# Mutating a minibinder against an Nmd3 N-terminal domain-containing protein

The target is an Nmd3 N-terminal domain-containing protein: MTGPKHNEYFEGILQLRNPSNKLIDTAIKEIEKKEDANIAKVKKVANGVDIYISSQRFLRTLGNKLQSQFGGQLITSTKLHTKHRLTSRELYRVNVLFRLPNFKKGDVITYRGDKIKIIAMHKNVLAKDVKTGKKLHLNFKDIK

The starting binder is: NGLPPMSPEQEELYEIALEEARRIRRENPDAPMQEVYLMAKDHAFRVGKKLGLNNVLSRYVLLRVNIALGEDDE

The predicted pose of the binder on its target:
Amino acid sequence: MTGPKHNEYFEGILQLRNPSNKLIDTAIKEIEKKEDANIAKVKKVANGVDIYISSQRFLRTLGNKLQSQFGGQLITSTKLHTKHRLTSRELYRVNVLFRLPNFKKGDVITYRGDKIKIIAMHKNVLAKDVKTGKKLHLNFKDIK
Amino acid sequence: NGLPPMSPEQEELYEIALEEARRIRRENPDAPMQEVYLMAKDHAFRVGKKLGLNNVLSRYVLLRVNIALGEDDE
């Protein structure tokens, strides 16, 4: 297992969007638990932060854990970062974006003109139409 | 601007940690950021405990220090 890398080396980016204090605290705590991972740098962006991390191996698991605990939109992408002129290996970078919604469990929001109550959320949103009582299973990307 | 605001107590600990991080960087310009971060965290914890502020030192406060240090490098 590769030891931790310092400042300049990173294999992945955890992109937190619309974060709460609790989300940031939890994410960093989980990173700190990994002996082979370090925060290389943190950059503020318009609606959140990008946390550059030395090891990408656990990033997908971390994204899933944040989604399970808080509920929200999770997007993962992988980019080939070819460094083969400098080394003999291919270098990949993983981006994990996690976006907290602007709503929480118990809220009533508008979806396609209808009032729905948020019942639960993690990977997807479970909601109930206020008028009909019909349950809906929604993706975070479909709720604005 | 997309980041949660800090309480006055968090801002106090932020300034304490940031000042220490900047001091460490001036005295050790080649030190890895993680080393600077951990030393500043330890300092802020000790000072915060003496000031009765240890309950508000959070990883979020320290992340804000990391952001400021990254901006200093630019």
């Amino acid at each position: 297992m590769t030891g931790p890398k310092h400042n300049e080396y990173f294999e992945g980016i955890l992109q937190l969007r619309n974060p709460s204090n609790k989300l940031i605290d939890t994410a960093i705590k989980e990173i700190e638990k990994k002996e082979d991972a370090n925060i290389a740098k943190v950059k503020k962006v318009a609606n959140g932060v990008d946390i550059y991390i030395s090891s990408q191996r656990f990033l997908r698991t971390l994204g899933n854990k944040l989604q399970s605990q808080f509920g929200g939109q999770l997007i993962t992408s992988t980019k080939l970062h070819t460094k083969h002129r400098l080394t003999s290996r291919e270098l990949y970078r993983v981006n994990v974006l996690f976006r907290l919604p602007n709503f929480k469990k118990g809220d009533v929001i508008t979806y396609r003109g209808d009032k729905i109550k948020i019942i639960a959320m993690h990977k997807n949103v479970l909601a109930k139409d206020v008028k009909t009582g019909k349950k809906l299973h929604l993706n975070f990307k479909d709720i604005k | 601007n997309g980041l949660p605001p800090m309480s006055p107590e968090q801002e106090e600990l932020y300034e304490i940690a940031l000042e220490e991080a900047r001091r460490i960087r001036r005295e050790n310009p080649d030190a890895p950021m993680q080393e600077v971060y951990l030393m500043a965290k330890d300092h802020a914890f000790r000072v915060g405990k003496k000031l009765g502020l240890n309950n508000v030192l959070s990883r979020y406060v320290l992340l804000r220090v990391n952001i400021a240090l990254g901006e200093d490098d630019e």

All structures and binding outcomes here are computed predictions, and none comes from an experiment.

## 1. P32S

One would expect the P32S variant to bind the target about as tightly as the starting sequence. Binder P32 sits in a loop and only grazes target N7, and serine is similarly marginal beside target H6 and N7. Binder L63 picks up a contact with target V49, to no evident benefit. The starting binder remains the parent sequence.

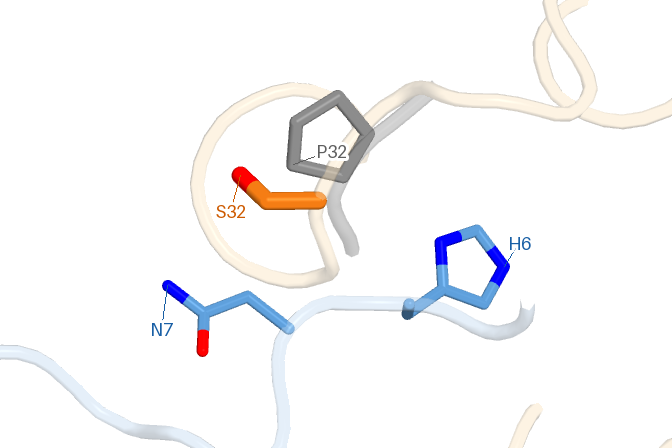
P32S beside target H6 and N7, with the old side chain in gray, the new one in orange and target residues in blue. Only one of the repeated predictions is pictured each time, with dashes for its possible hydrogen bonds; only those that persist from model to model count as bonds in the text.

## 2. Q34M+L38R

The Q34M+L38R variant's predicted binding outperforms that of the parent sequence. In helix 2, binder Q34 hydrogen-bonds to target N38. Methionine gives up that bond but lies against both N38 and I39 of the target, while binder Y37 gains contact with target E32 and binder L63 with target V49.

A flexible nonpolar side chain plausibly suits target I39 better than an amide does. Binder position 38 has no consistent target contact as leucine or arginine, but the mutations arrive together, so neither can take sole credit. Both are carried forward.

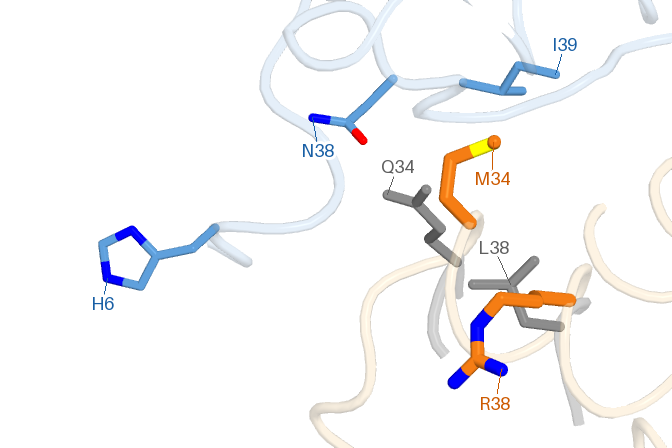
Q34M+L38R, shown with target H6, N38 and I39.

## 3. L63M+E74R

Swap in L63M+E74R and the design ends up a weaker predicted binder. Binder L63, in helix 3, nestles among target I24, V42, V49 and I51. Methionine reaches target I28 but loses I51. At the binder's tail, E74 brushes target K43, whereas arginine finds no lasting partner.

Binder R59 and Y60 gain backbone hydrogen bonds to target D25, but binder M34 leaves target N38 and I39, and binder Y37 loses its hydrogen bond to target E32. A changed fit in helix 3 may be unsettling helix 2, though the two mutations cannot be separated. Neither is kept.

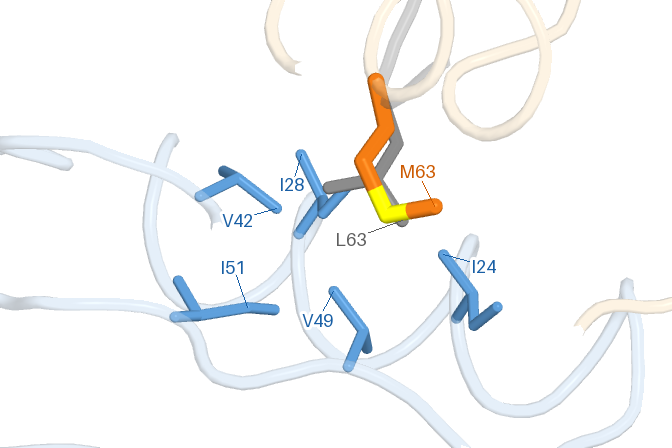
L63M among target I24, I28, V42, V49 and I51.

## 4. M33D

Taken on its own, M33D appears to disfavor binding in the model. Binder M33, in helix 2, lightly touches target I39, A40 and K41, while aspartate only skims target P4. Binder M34 separates from target N38 and I39, and binder Y37 no longer rests on target E32.

New contacts elsewhere, including backbone hydrogen bonds to target D25, do not compensate. A short, charged side chain probably prefers water to the surface around target I39 and A40. The parent sequence keeps M33.

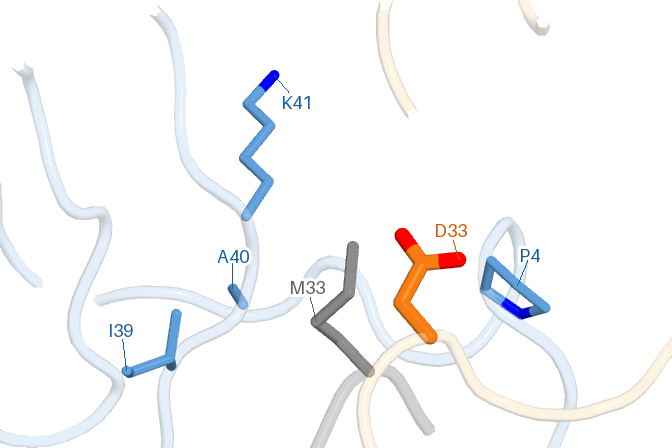
M33D, shown with target P4, I39, A40 and K41.

## 5. L3M

One would expect the L3M variant to bind more weakly than the parent sequence. Binder L3, in the N-terminal loop, leans against target K44 and G48. Methionine keeps these and adds target V49, but neighboring binder P4 loses target S20. Leucine's branched shape may seat the loop better, and the more flexible methionine may cost more to hold still. L3 stays.

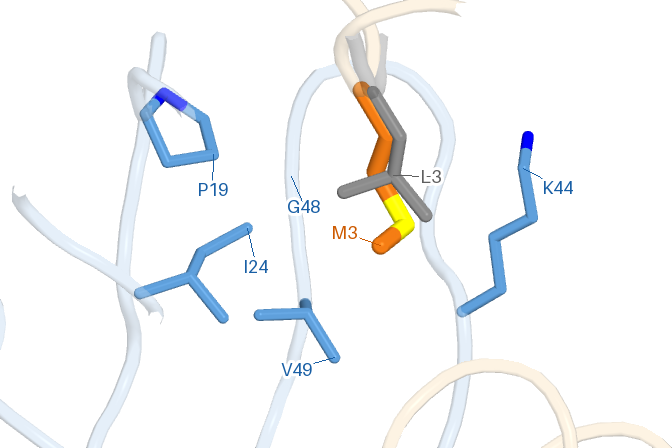
L3M with target P19, I24, K44, G48 and V49.

## 6. K41I

The K41I variant's predicted binding falls far below that of the parent sequence. Binder K41, in helix 2, forms a salt bridge with target E32, whereas isoleucine makes no stable contact. The whole binder shifts: its M34 leaves target N38 and I39, and its Y37 loses the hydrogen bond to target E32. Meanwhile, binder P4 gains target P19 and I24, and binder R59 gains a backbone hydrogen bond to target D25.

In this background, replacing a long, positive side chain with a short, branched one seems to dislodge helix 2. The mutation is dropped.

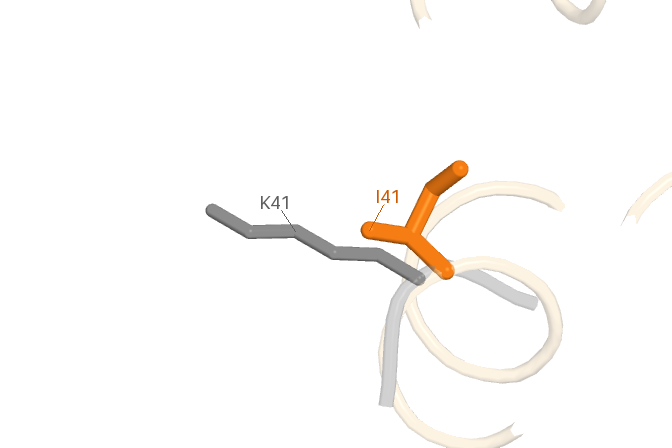
K41I, with the old binder superimposed on the new pose and no target residue near enough to draw.

## 7. L63F

Swap in L63F and predicted binding ends up far weaker. Binder L63 fits the hydrophobic patch of target I24, V42, V49 and I51. With phenylalanine, the binder cannot be placed reliably, so there are no new contacts to interpret. A reasonable inference is that the rigid ring is too bulky here, and that hydrophobicity needs a matching shape. L63 is retained.

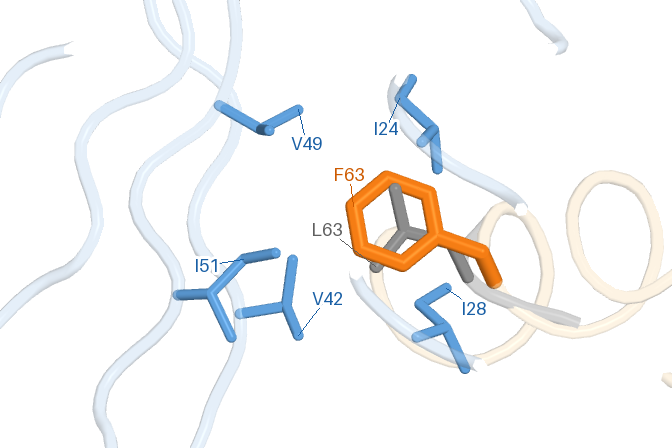
L63F with target I24, I28, V42, V49 and I51.

## 8. A31D

By itself, A31D appears to disfavor modelled binding. Binder A31 is a loop residue in glancing contact with target N7, and aspartate has no regular partner. Binder L63 loses target V49, while binder R59 gains a backbone hydrogen bond to target D25. These small changes do not clearly explain the decline. The parent sequence is unchanged.

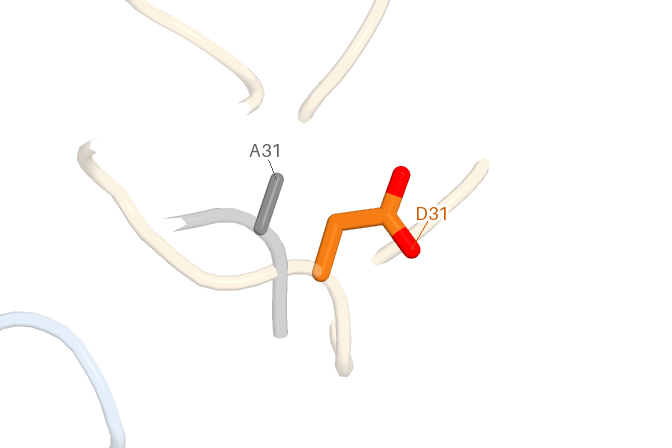
A31D, with no target residue close enough to show.

## 9. P32S

One would expect the P32S variant to bind more tightly than the parent sequence, which now carries Q34M+L38R. Where the binder's loop proline just reaches target N7, serine settles against it.

The same mutation is neutral in variant 1. Freeing the backbone from proline's ring may pay off only once the adjacent helix has changed, which is a reason to revisit neutral mutations in a new background. P32S is carried forward.

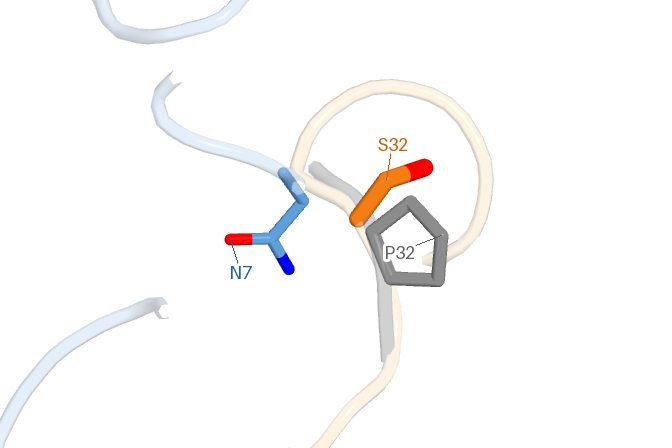
P32S next to target N7.

## 10. L3K

The L3K variant underperforms the parent sequence by a wide margin in predicted binding. Binder L3 lies against target K44 and G48, and the lysine variant yields no trustworthy bound arrangement. Placing a positive charge beside target K44 probably causes repulsion as well as spoiling a nonpolar contact. Together with L3M, this suggests that both shape and charge matter here. L3 stays.

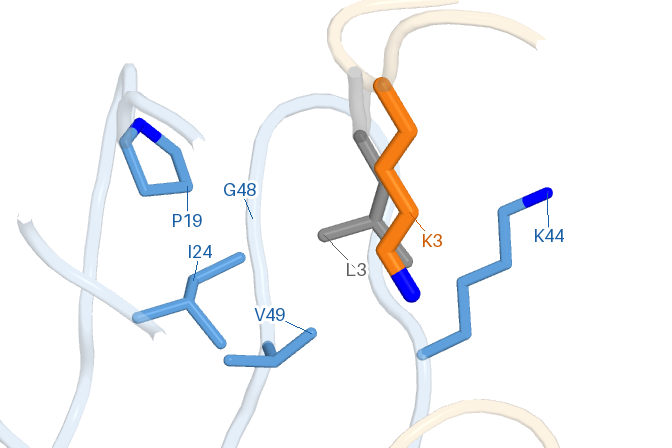
L3K with target P19, I24, K44, G48 and V49.

## 11. N66M

Swap in N66M and the design ends up a far stronger predicted binder. Binder position 66, in helix 3, contacts target V42 before and after, but methionine offers that valine a nonpolar partner in place of an amide.

Other changes appear at a distance. Binder S32 hydrogen-bonds to target N38, and the backbones of binder M33 and M34 hydrogen-bond to the backbone of target I39, although binder R59 loses its salt bridge to target E32. A better match at target V42 may let the start of helix 2 seat more closely. N66M joins the parent sequence.

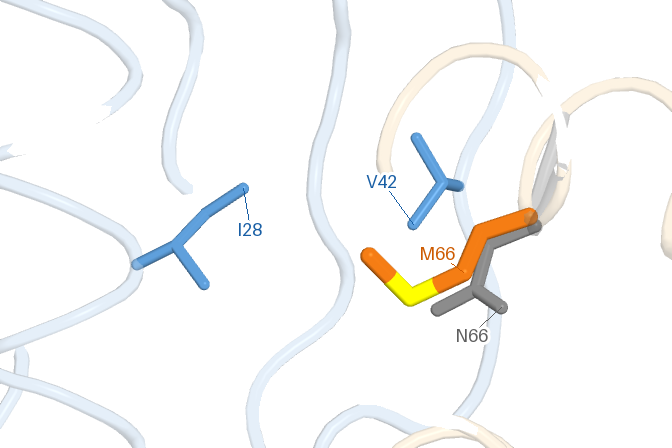
N66M beside target I28 and V42.

## 12. A31G+N55K

Taken as a pair, A31G+N55K appears neutral for predicted binding. Binder loop position 31 stays at the fringe of target N7, and binder position 55, in helix 3, stays at the fringe of target D25. The lysine forms no salt bridge, so a nearby opposite charge does not guarantee an interaction. Binder Y37 loses its hydrogen bond to target E32 without apparent net cost. Neither mutation is kept.

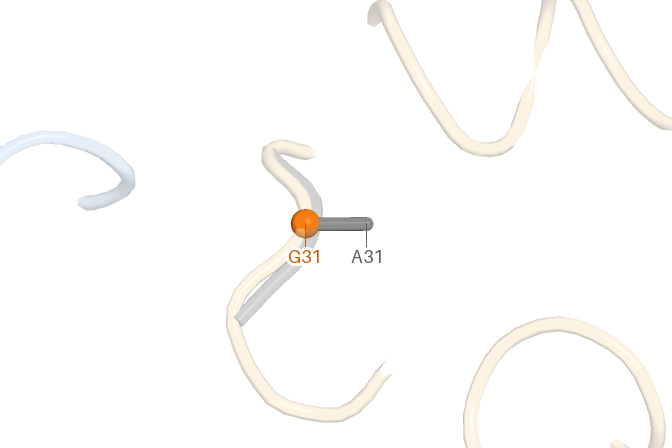
A31G, with no target residue within drawing range.

## 13. N1D

One would expect the N1D variant to bind about as tightly as the parent sequence. Binder N1 hydrogen-bonds to target N102, whereas aspartate hovers along target K44 through G48. Chain ends are often mobile and exposed to water, which may be why losing that bond matters so little. N1 remains.

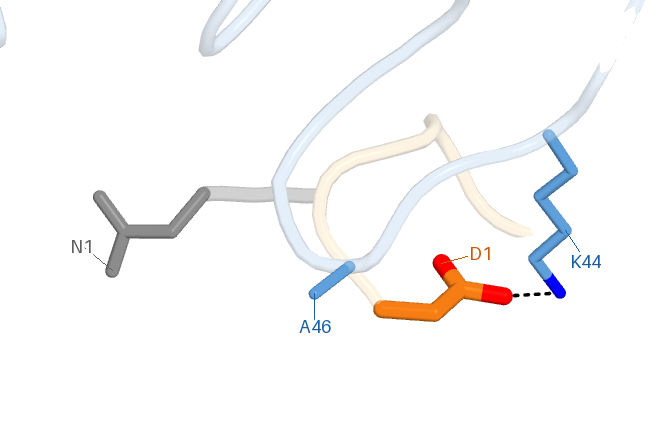
N1D near target K44 and A46, with the old binder overlaid on the new pose.

## 14. P4A+P29Y

The P4A+P29Y variant's computed binding parallels that of the parent sequence. Both mutations fall in binder loops. P4 rests on target S20 and N21, and alanine gives up those contacts, while binder position 29 only brushes target N7 with either residue.

Binder Y37 also loses its hydrogen bond to target E32, and binder I67 loses target V49. These contacts seem dispensable, unless the tyrosine compensates in some unseen way. The pair is not adopted.

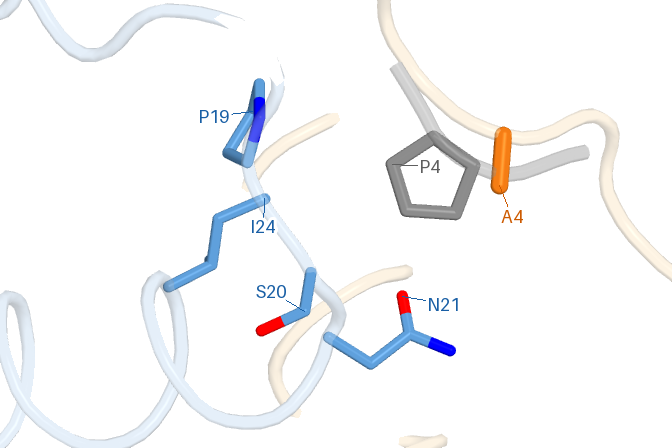
P4A with target P19, S20, N21 and I24.

## 15. K41M

Swap in K41M and the design is predicted to bind much like the parent sequence. The salt bridge from binder K41 to target E32 disappears, and methionine scarcely reaches that glutamate. However, binder R38 moves against target E32, and binder R59 regains its salt bridge to it. Binder M66 adds target I39, while binder I67 loses target V49.

The contrast with K41I shows that a charge here is not always needed. The arginines may cover for the lysine, unbranched methionine may suit the helix better than isoleucine, or P32S and N66M may have secured helix 2. Both residue and background differ, so the cause stays open. K41 is retained in the binder.

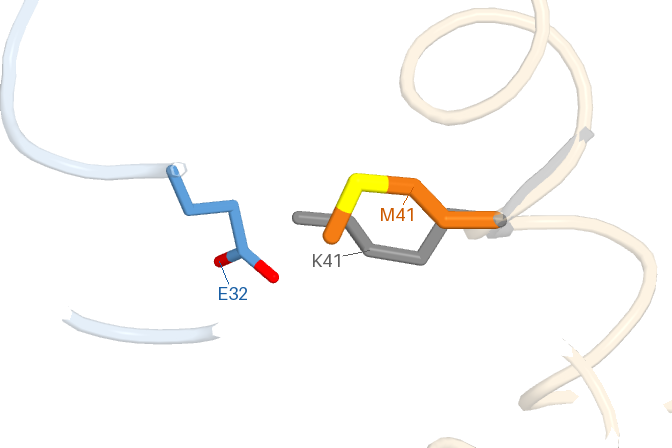
K41M beside target E32.

## 16. N1F

Taken alone, N1F appears binding-neutral in the prediction. The binder's first residue loses its hydrogen bond to target N102, and the ring only skirts target K44, A46 and N47, apparently finding no pocket. Binder L57 gains target N21 and binder R64 is no longer close to the like charge of target K44, but binder I67 loses target V49. The parent sequence stands.

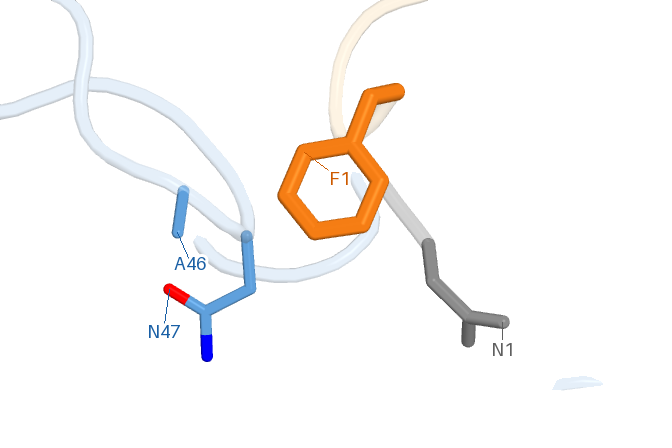
N1F near target A46 and N47, with the old binder overlaid on the new pose.

## 17. E35D

One would expect the E35D variant to hold the target about as well as the parent sequence does. Binder position 35, in helix 2, has no persistent target contact with either acid, so shortening the side chain while keeping its charge probably changes little. A new contact between binder L57 and target N21 brings no clear advantage. The mutation is not kept.

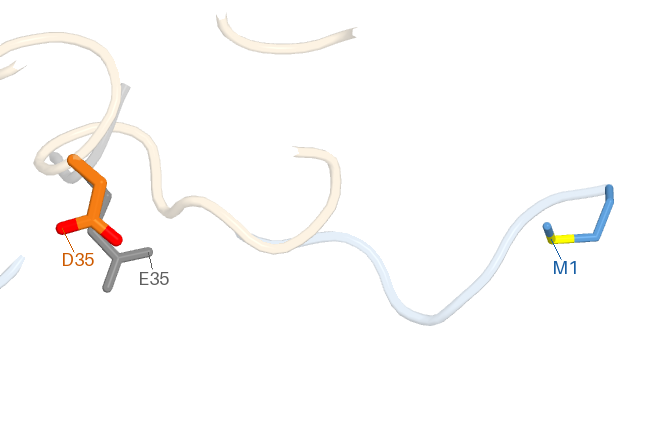
E35D, shown with target M1.

## 18. P4M

The P4M variant's predicted binding is on a par with that of the parent sequence. Methionine takes over the loop proline's contacts with target S20 and N21. Binder L3 loses target V49, binder Y60 loses target N21, and binder Y37 loses its hydrogen bond to target E32. As in variant 14, binder position 4 looks tolerant. The parent sequence keeps proline.

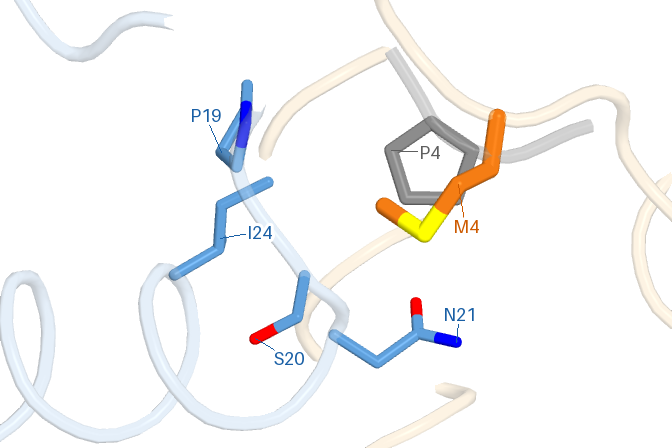
P4M with target P19, S20, N21 and I24.

## What the predictions favor for this target

The best design carries P32S+Q34M+L38R+N66M. It has a confidently modelled interface and is predicted to bind far better than the starting binder: NGLPPMSPEQEELYEIALEEARRIRRENPDASMMEVYRMAKDHAFRVGKKLGLNNVLSRYVLLRVMIALGEDDE

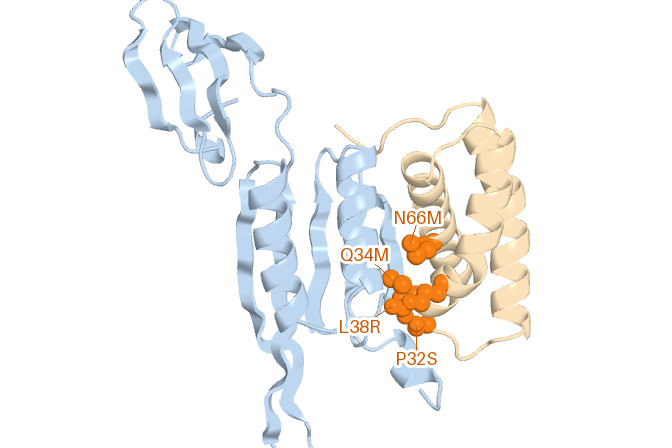
The final complex, with the target in pale blue, the binder in pale orange and side chains that differ from the start as orange spheres.

The predictions favor aliphatic side chains from binder helix 3 over the hydrophobic surface of target I24, I28, V42 and V49. That means leucine at 63 and methionine at 66, with binder I67 alongside. Binder Y60 contacts target N21 and I24, and binder R59 forms a salt bridge with target D25, although no variant tests positions 59, 60 or 67. In the binder's N-terminal loop, leucine is preferred at 3, against target K44, G48 and V49.

They also favor seating the start of helix 2 against target N38 and I39, with binder S32, M33 and M34 supplying close contact and hydrogen bonds. Support for M34 comes only jointly with binder R38, but every variant seen to lose M34's contacts has weaker predicted binding. Target E32 is met by binder Y37, R38 and K41. The Y37 hydrogen bond appears expendable, and methionine can replace that lysine in the final background.

The binder mutations to avoid, going by the predictions, are phenylalanine at 63, lysine or methionine at 3, aspartate at 31 or 33, the L63M+E74R pair and, at least in the earlier background, isoleucine at 41. The substitutions tried at binder positions 1, 4, 29, 35 and 55 make little predicted difference.